# Binder positions and side-chain chemistry on a glyoxalase-like domain

The binder covers a mixed surface of strands and loops, where acidic patches lie close to an arginine, several histidines and small greasy areas. The target is a glyoxalase-like domain-containing protein from Actinomycetes, and the binder is an 82-residue helical minibinder. All structures and binding effects described here were inferred by computation; none was observed by experiment.

Target sequence: MDGARFMKVCLDATDPLRTGRFWADLLDLELRPYDNGECGVFGPDSTCVLWLNRVDTEKRVKHRVHLDVYTSSLAGLGALGAEVLVPAGDDRVWTVMADTEGGEFCAFLRSELPVRRLHGLVVDSVDAAAQARWWARVFHATVLDDEHGYSTVQNVPGMPILTMDFNHVPEPKTGKNRIHWDVAVPDTELLFDAGASMVQPRHGTVEWDVLADPEGNEFCAFTRPR

Starting binder sequence: GLSEEQREKAASDLMFAMRSGNTKPIEPYVAGLEVEEFVDIMVDGYKKNKEKYPKVDDEEFEQYVKLLRKIIKRLKKKLEEQ

Co-folded model of the target and the binder:
Amino acid sequence: MDGARFMKVCLDATDPLRTGRFWADLLDLELRPYDNGECGVFGPDSTCVLWLNRVDTEKRVKHRVHLDVYTSSLAGLGALGAEVLVPAGDDRVWTVMADTEGGEFCAFLRSELPVRRLHGLVVDSVDAAAQARWWARVFHATVLDDEHGYSTVQNVPGMPILTMDFNHVPEPKTGKNRIHWDVAVPDTELLFDAGASMVQPRHGTVEWDVLADPEGNEFCAFTRPR
Amino acid sequence: GLSEEQREKAASDLMFAMRSGNTKPIEPYVAGLEVEEFVDIMVDGYKKNKEKYPKVDDEEFEQYVKLLRKIIKRLKKKLEEQ
Repeated sequence: MDGARFMKVCLDATDPLRTGRFWADLLDLELRPYDNGECGVFGPDSTCVLWLNRVDTEKRVKHRVHLDVYTSSLAGLGALGAEVLVPAGDDRVWTVMADTEGGEFCAFLRSELPVRRLHGLVVDSVDAAAQARWWARVFHATVLDDEHGYSTVQNVPGMPILTMDFNHVPEPKTGKNRIHWDVAVPDTELLFDAGASMVQPRHGTVEWDVLADPEGNEFCAFTRPR
Repeated sequence: GLSEEQREKAASDLMFAMRSGNTKPIEPYVAGLEVEEFVDIMVDGYKKNKEKYPKVDDEEFEQYVKLLRKIIKRLKKKLEEQ
């Protein structure tokens, strides 16, 4: 029985083209604008890596879902429009930065950039191990736990990012995530049997359901042929 | 000194501190070990358990060793001021 397949990461943006250009340039990937005012960031094999959804609401809270990226130049990210929020230094080796809409991400400096600059989709979780196991079951992927509340999901089918990571935090989710991900399944009932809940059923020309995982993280479920 | 089990636990706590910025789990060790002993513990633990850290490449680990020295020196200085 086939599990779910990862499709892409989706970022909510009030200005999808501006934010999409930032992320495309940061990742050295192709930006493709669309007639609805949204855009996608595509890898060299034409796989969509990121999608920029147009929303009317501005960021209000710290992102509970963020991306980890490799970069060879923090100044280069600044020239693209990123802002340093917390520099690397005495407490950490990574730099916390904001994208063009204030969305937090973590930059890891490398002397030589790997081909894949996205190395983590990171989700804050009150029960990181349970969340990682839930998603690993859904994807038929593998879990690597550590003893401090950080769990990594590896070998996610279709994922253009090295890992999906779950990081323990004490506070529960309180608002809609501005980053979510899309999955394809042969039958959405498999997700409900696993413990997903309905947020918004497909309607009109919308051909996906918006679901929530056990901690309420939103994701979009598309149906795929078996 | 530390038993093998205690040494492995300490190595795990050190890696967590480097990966998270949260030094609370390593604070109990600070009085009892020298800076280079912390480094030896973390290096040995990482080498034995690389599969636990698939996103930590050697370049990042070298950054962790430099960071660890800074953190331990700072924590030891705080203990001397008490």

On the target, one loop ran through D90, D91, R92, V93 and W94, and another carried R110 and S111. Between strands, D68 and D165 formed an acidic site beside H119, L162 and T163, while D146, E147 and H148 lined a further edge. The starting binder met this surface with helix 1, helix 4 and the loop before helix 4. Its K55 paired with the target's two aspartates D68 and D165, its D57 and E60 both paired with target R110, and its L67 lay along the target's 90–93 loop. This design was the first current lead.

## 1. D57E

The replacement of binder D57, in the loop before helix 4, by glutamate was predicted to impair binding severely. D57 had formed a salt bridge with target R110. The mutant kept the negative charge, but the model gave E57 no reliable placement, so its contacts could not be read. The extra length of glutamate may have suited this spot poorly. The current lead was unchanged.

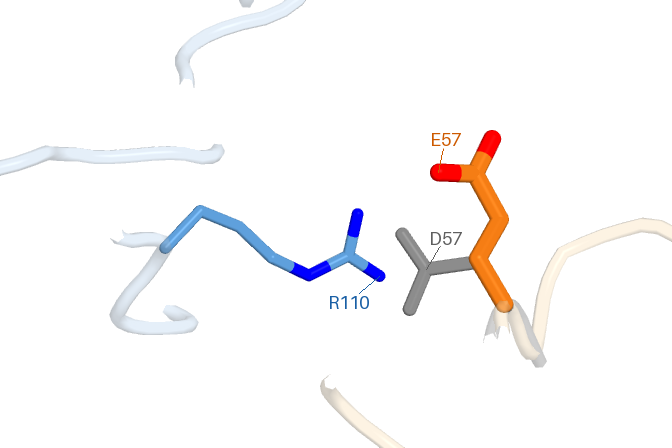
Close-up of D57E, with the old side chain in gray, the new one in orange and the target's R110 in blue. Each close-up shows one of several predicted models, with close polar atoms joined by dashes; the text counts only contacts that most of the models share.

## 2. Y64Q/K70Q

Two helix 4 replacements, Y64Q and K70Q, were made together, and the double mutant was predicted to bind far less well than the current lead. Binder Y64 had rested against target V93, whereas K70 had made only slight contact with target D90. Neither glutamine was placed with confidence. Losing an aromatic side chain beside a valine is a plausible cause, but the pair was not separated. The lead stayed in place.

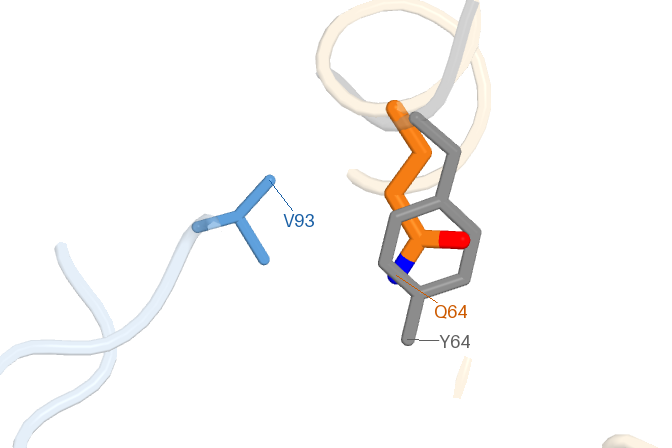
Close-up of Y64Q laid onto the earlier design's pose, near the target's V93.

## 3. E60L

Replacing binder E60, on helix 4, with leucine was predicted to improve binding. E60 had touched target F108 and formed a salt bridge with target R110. L60 gave up that charge pairing and made light contact with the target's V93, F108 and R110. Leucine probably suited the nonpolar neighbors better than a charged side chain did, and D57 remained available to R110. This mutant became the current lead.

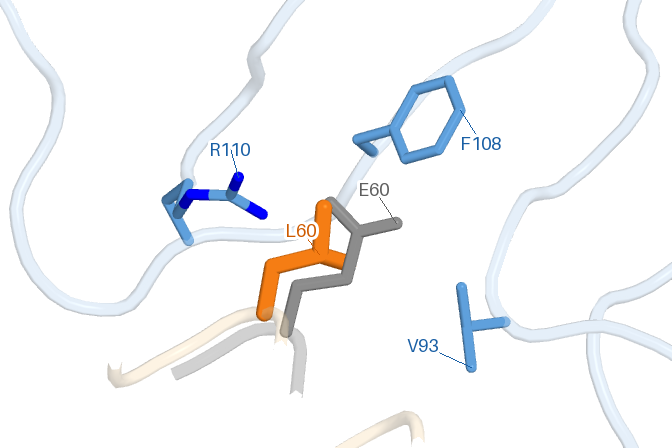
Close-up of E60L, with the target's V93, F108 and R110.

## 4. L60Q

At the same position, the replacement of leucine by glutamine was predicted to impair binding, and by a wide margin. In place of L60's light contacts with target V93, F108 and R110, Q60 gained a hydrogen bond to R110 and lay against it. Elsewhere, binder R74 lost its salt bridge with target D91. The new hydrogen bond evidently did not compensate in the prediction, perhaps because a polar side chain fitted poorly beside V93 and F108. The lead kept L60.

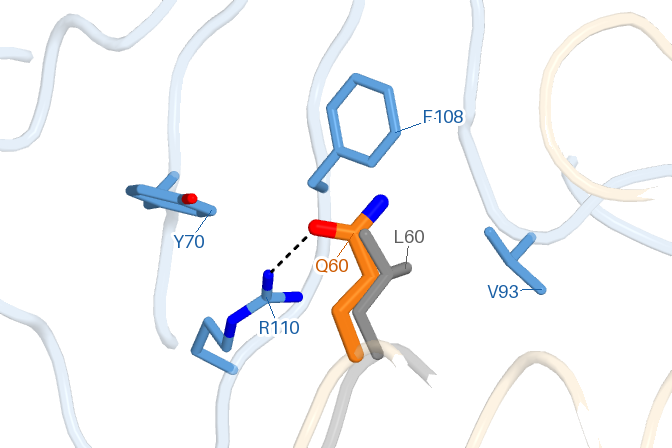
Close-up of L60Q, with the target's Y70, V93, F108 and R110.

## 5. D13Y/K52W

This mutant combined D13Y on helix 1 with K52W on helix 3, and it was predicted to bind far more weakly than the current lead. Binder D13 had sat near the like-charged target E147 while hydrogen bonding to target H148; Y13 lay against H148 without that bond. W52 made fuller contact with target L144 than K52 had. The added aromatic contact thus came with a worse prediction, and the contacts do not show which replacement was responsible. Neither was carried forward.

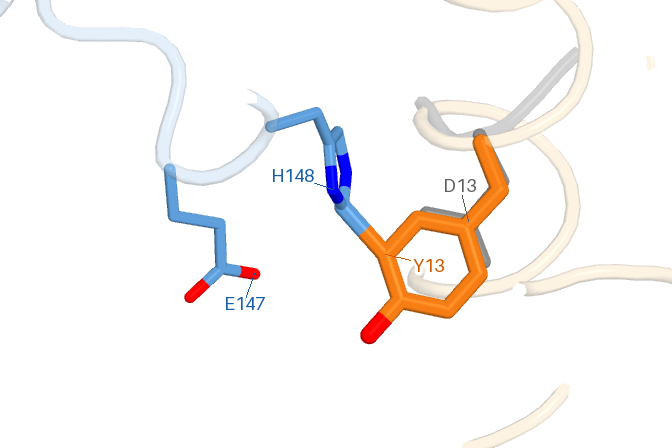
Close-up of D13Y, with the target's E147 and H148.

## 6. L67W

With tryptophan in place of binder L67 on helix 4, binding was predicted to be severely impaired. L67 had lain against four consecutive target residues, D90, D91, R92 and V93. W67 received no dependable position, so its replacement contacts are unknown. The likeliest reason is size: the much larger side chain may not have fitted where leucine did. L67 was retained in the current lead.

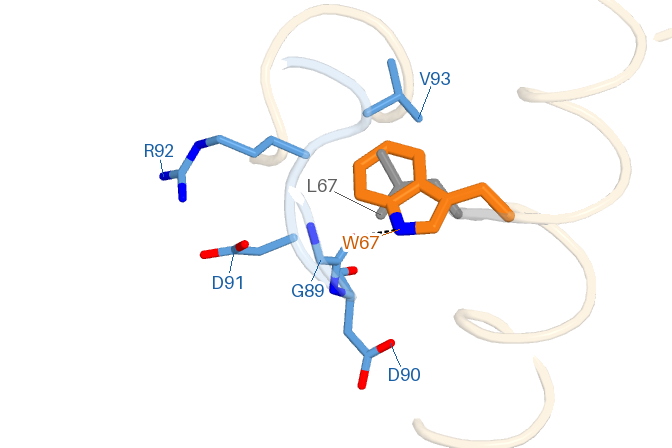
Close-up of L67W, with the target's G89, D90, D91, R92 and V93.

## 7. R74I

The helix 4 replacement R74I was predicted to impair binding greatly. Binder R74 had paired with target D91 and hydrogen bonded to the backbone of target D90. I74 kept only a nonpolar contact with D90, although binder K9 gained contact with target E147. Isoleucine cannot offer a positive charge to this acidic loop, which may have contributed to the loss. The current lead held.

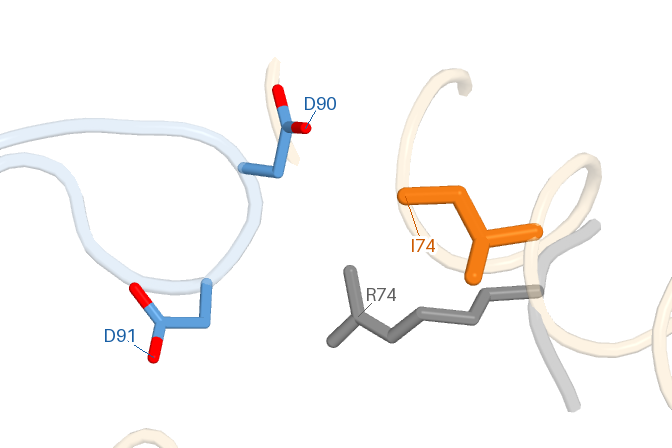
Close-up of R74I, with the target's D90 and D91.

## 8. P25Y/R74Y

Here P25Y on helix 2 was joined with R74Y on helix 4, and the double mutant was predicted to bind about as well as the current lead. Y25 still lay against target H148, as P25 had. Y74 made no lasting contact with the target, so the links from R74 to target D90 and D91 were gone, while K9 again gained contact with target E147. The contacts do not explain why losing R74 cost so little here; P25Y may have compensated, but it was not tested alone. The lead was not replaced.

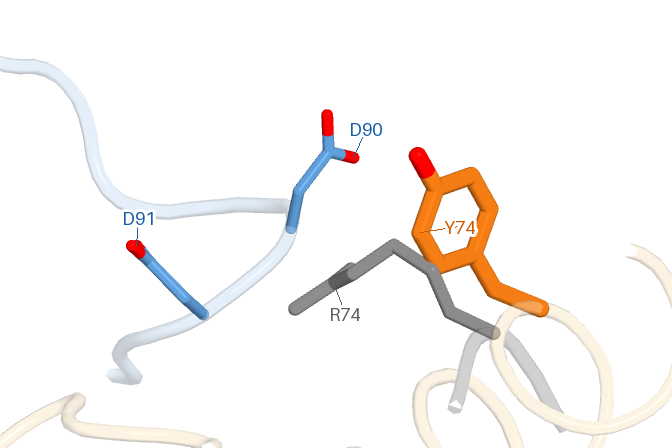
Close-up of R74Y, with the target's D90 and D91.

## 9. D57Y

A second replacement at binder position 57, this time tyrosine, was predicted to impair binding severely. It removed the negative charge that D57 had directed at target R110, and the model could not place Y57 with confidence. Loss of the charge pairing, added bulk, or both could account for the result. D57 stayed in the current lead.

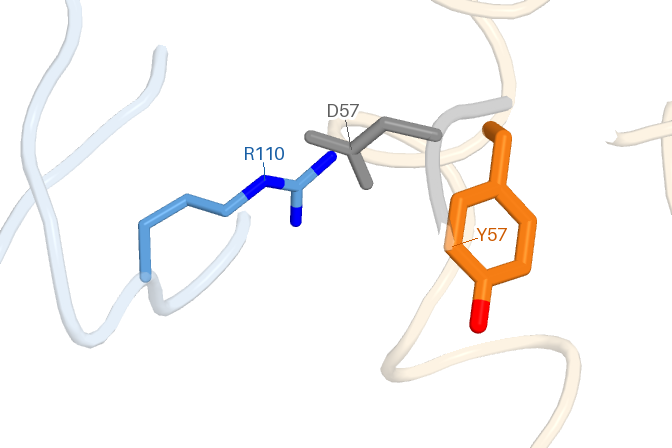
Close-up of D57Y laid onto the earlier design's pose, near the target's R110.

## 10. Y64E

Glutamate in place of binder Y64 was predicted to bind much less well than the current lead. The tyrosine had rested on target V93; E64 had no trustworthy placement. A charged side chain is a poor substitute for an aromatic one beside valine, which offers a reasonable explanation. This single replacement also showed that changing position 64 alone could carry a large predicted cost. Y64 was kept.

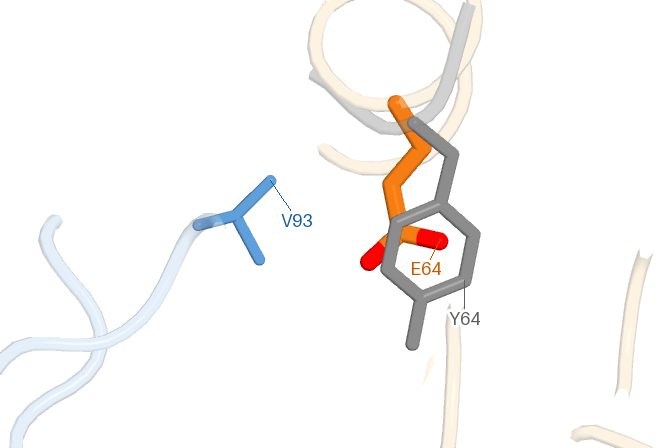
Close-up of Y64E laid onto the earlier design's pose, near the target's V93.

## 11. E59D

Shortening binder E59, on helix 4, to aspartate was predicted to impair binding, though less drastically than the replacements at position 57. E59 had lain against target R110 and S111, with hydrogen bonds to both the side chain and the backbone of S111. D59 kept those hydrogen bonds and added a salt bridge with R110. The listed contacts therefore do not explain the decline; the shorter side chain may simply have filled the space less well. E59 remained.

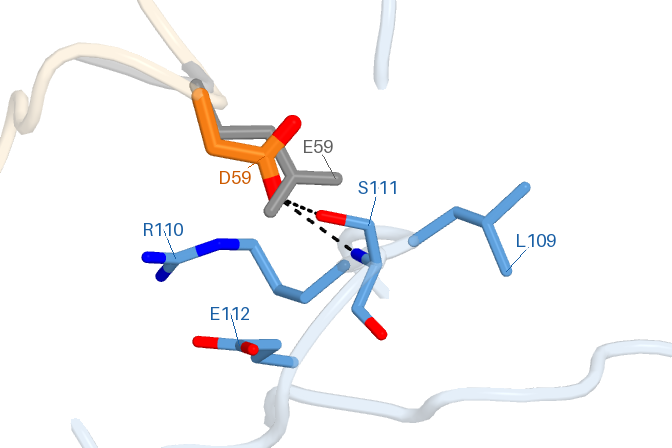
Close-up of E59D, with the target's L109, R110, S111 and E112.

## 12. K55R

In the loop before helix 4, the replacement of binder K55 by arginine was predicted to improve binding. K55 had already paired with target D68 and D165 and touched H119, L162 and T163. R55 preserved both salt bridges, broadened the contact and added hydrogen bonds to the side chain and backbone of target H119. Neighboring P54 also gained contact with target T163. Arginine's larger, multiply hydrogen-bonding head probably suited this acidic site. The mutant became the current lead.

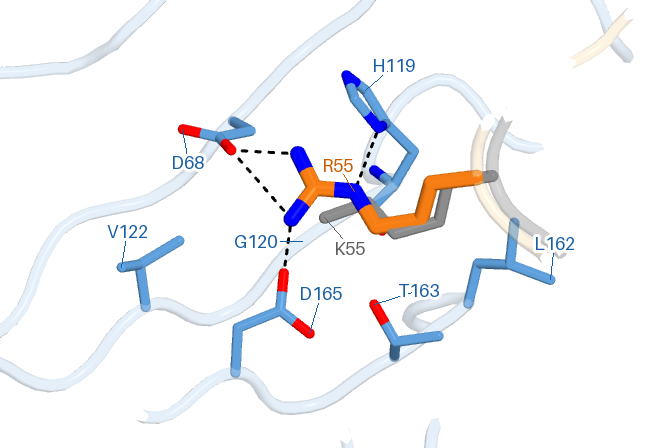
Close-up of K55R, with the target's D68, H119, G120, V122, L162, T163 and D165.

## 13. P54E

Next to R55, the replacement of binder P54 by glutamate was predicted to impair binding severely. P54 had rested against target L144 and T163. E54 instead contacted target L162 and formed a hydrogen bond to target Q154, while distant R74 lost its salt bridge with target D91. Adding negative charge near the target's acidic site may have been unfavorable. P54 was preserved in the current lead.

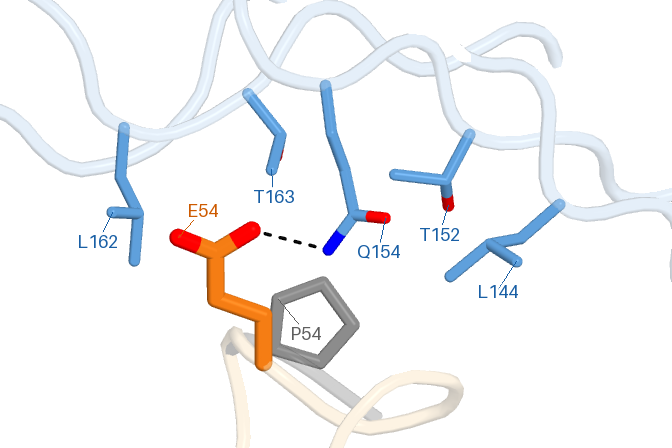
Close-up of P54E, with the target's L144, T152, Q154, L162 and T163.

## 14. G21A/K52R

This mutant paired G21A, in the loop after helix 1, with K52R on helix 3, and it was predicted to improve binding. G21 had made marginal contact with target D91 and W94; A21 settled against target R92 and W94. R52 made slight contacts with target L144, D145 and D146, where K52 had reached only L144. A small nonpolar gain and a positive charge near acidic residues could each have helped, but their shares cannot be separated. Both replacements entered the current lead.

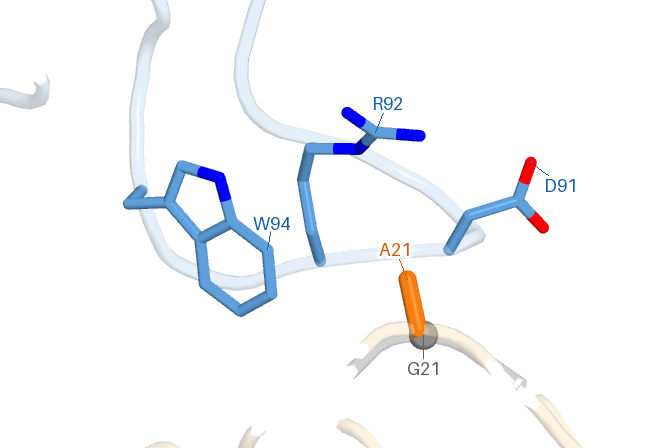
Close-up of G21A, with the target's D91, R92 and W94.

## 15. L60E/L67K

Two helix 4 leucines were replaced together, L60E and L67K, and the double mutant was predicted to bind far worse than the current lead. L60 had lain against target F108, and L67 against target D90, D91, R92 and V93. Neither new side chain was placed reliably. Exchanging two nonpolar residues for charged ones probably weakened the fit, even with acidic residues near K67, but the individual contributions remain unknown. Both leucines were kept.

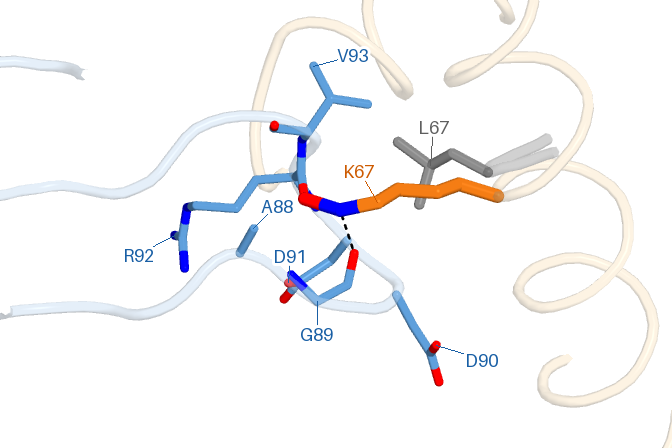
Close-up of L67K, with the target's A88, G89, D90, D91, R92 and V93.

## 16. R55M

Replacing binder R55 with methionine was predicted to impair binding. R55 had paired with target D68 and D165 and hydrogen bonded to target H119 and Y150. M55 retained none of these links and instead touched target T152, while binder F16 gained contact with target Y150. An uncharged side chain could not answer the two aspartates, which plausibly explains the decline. R55 was retained.

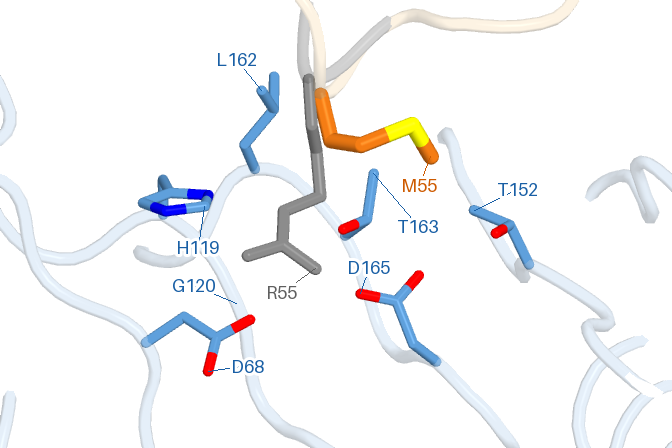
Close-up of R55M, with the target's D68, H119, G120, T152, L162, T163 and D165.

## The final design and what this target wants

The best design overall was the G21A/K52R mutant, which also carried E60L and K55R. Its binding was predicted to be far better than that of the starting design.

Final binder sequence: GLSEEQREKAASDLMFAMRSANTKPIEPYVAGLEVEEFVDIMVDGYKKNKERYPRVDDELFEQYVKLLRKIIKRLKKKLEEQ

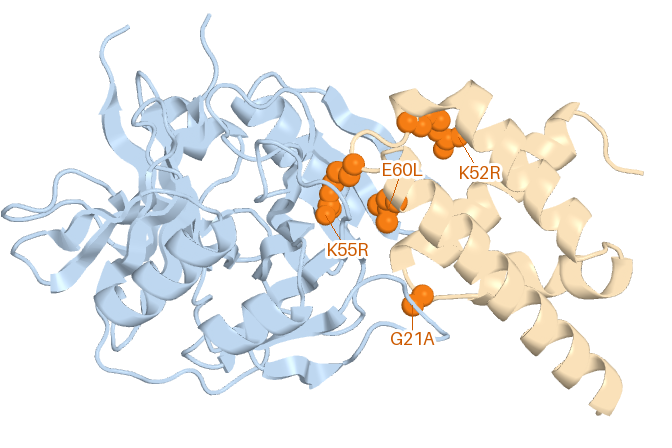
The whole final complex, with the target in pale blue, the binder in pale orange and the side chains that differ from the start as orange spheres.

The predictions favored a positively charged side chain at position 55, facing target D68 and D165, with arginine preferred over lysine and methionine disfavored. At position 57 they favored aspartate opposite target R110; neither a longer acid nor an aromatic residue was a good substitute. Glutamate was preferred to aspartate at position 59, beside R110 and S111.

Along helix 4, the predictions favored leucine at 60 near target F108, tyrosine at 64 against V93, and leucine at 67 along the 90–93 loop. Polar or charged replacements at 60 and 64 are best avoided, as is tryptophan at 67; the case against lysine at 67 rests on a double mutant. Proline was preferred to glutamate at 54, beside L144 and T163.

Other lessons are less certain. Arginine at 74 suited the acidic loop and outperformed isoleucine, yet tyrosine there was tolerated alongside P25Y. Alanine at 21 and arginine at 52 were favored only as a pair, and the warning against D13Y and K52W likewise applies to their combination. Across the surface, a new contact or hydrogen bond did not by itself ensure a better prediction.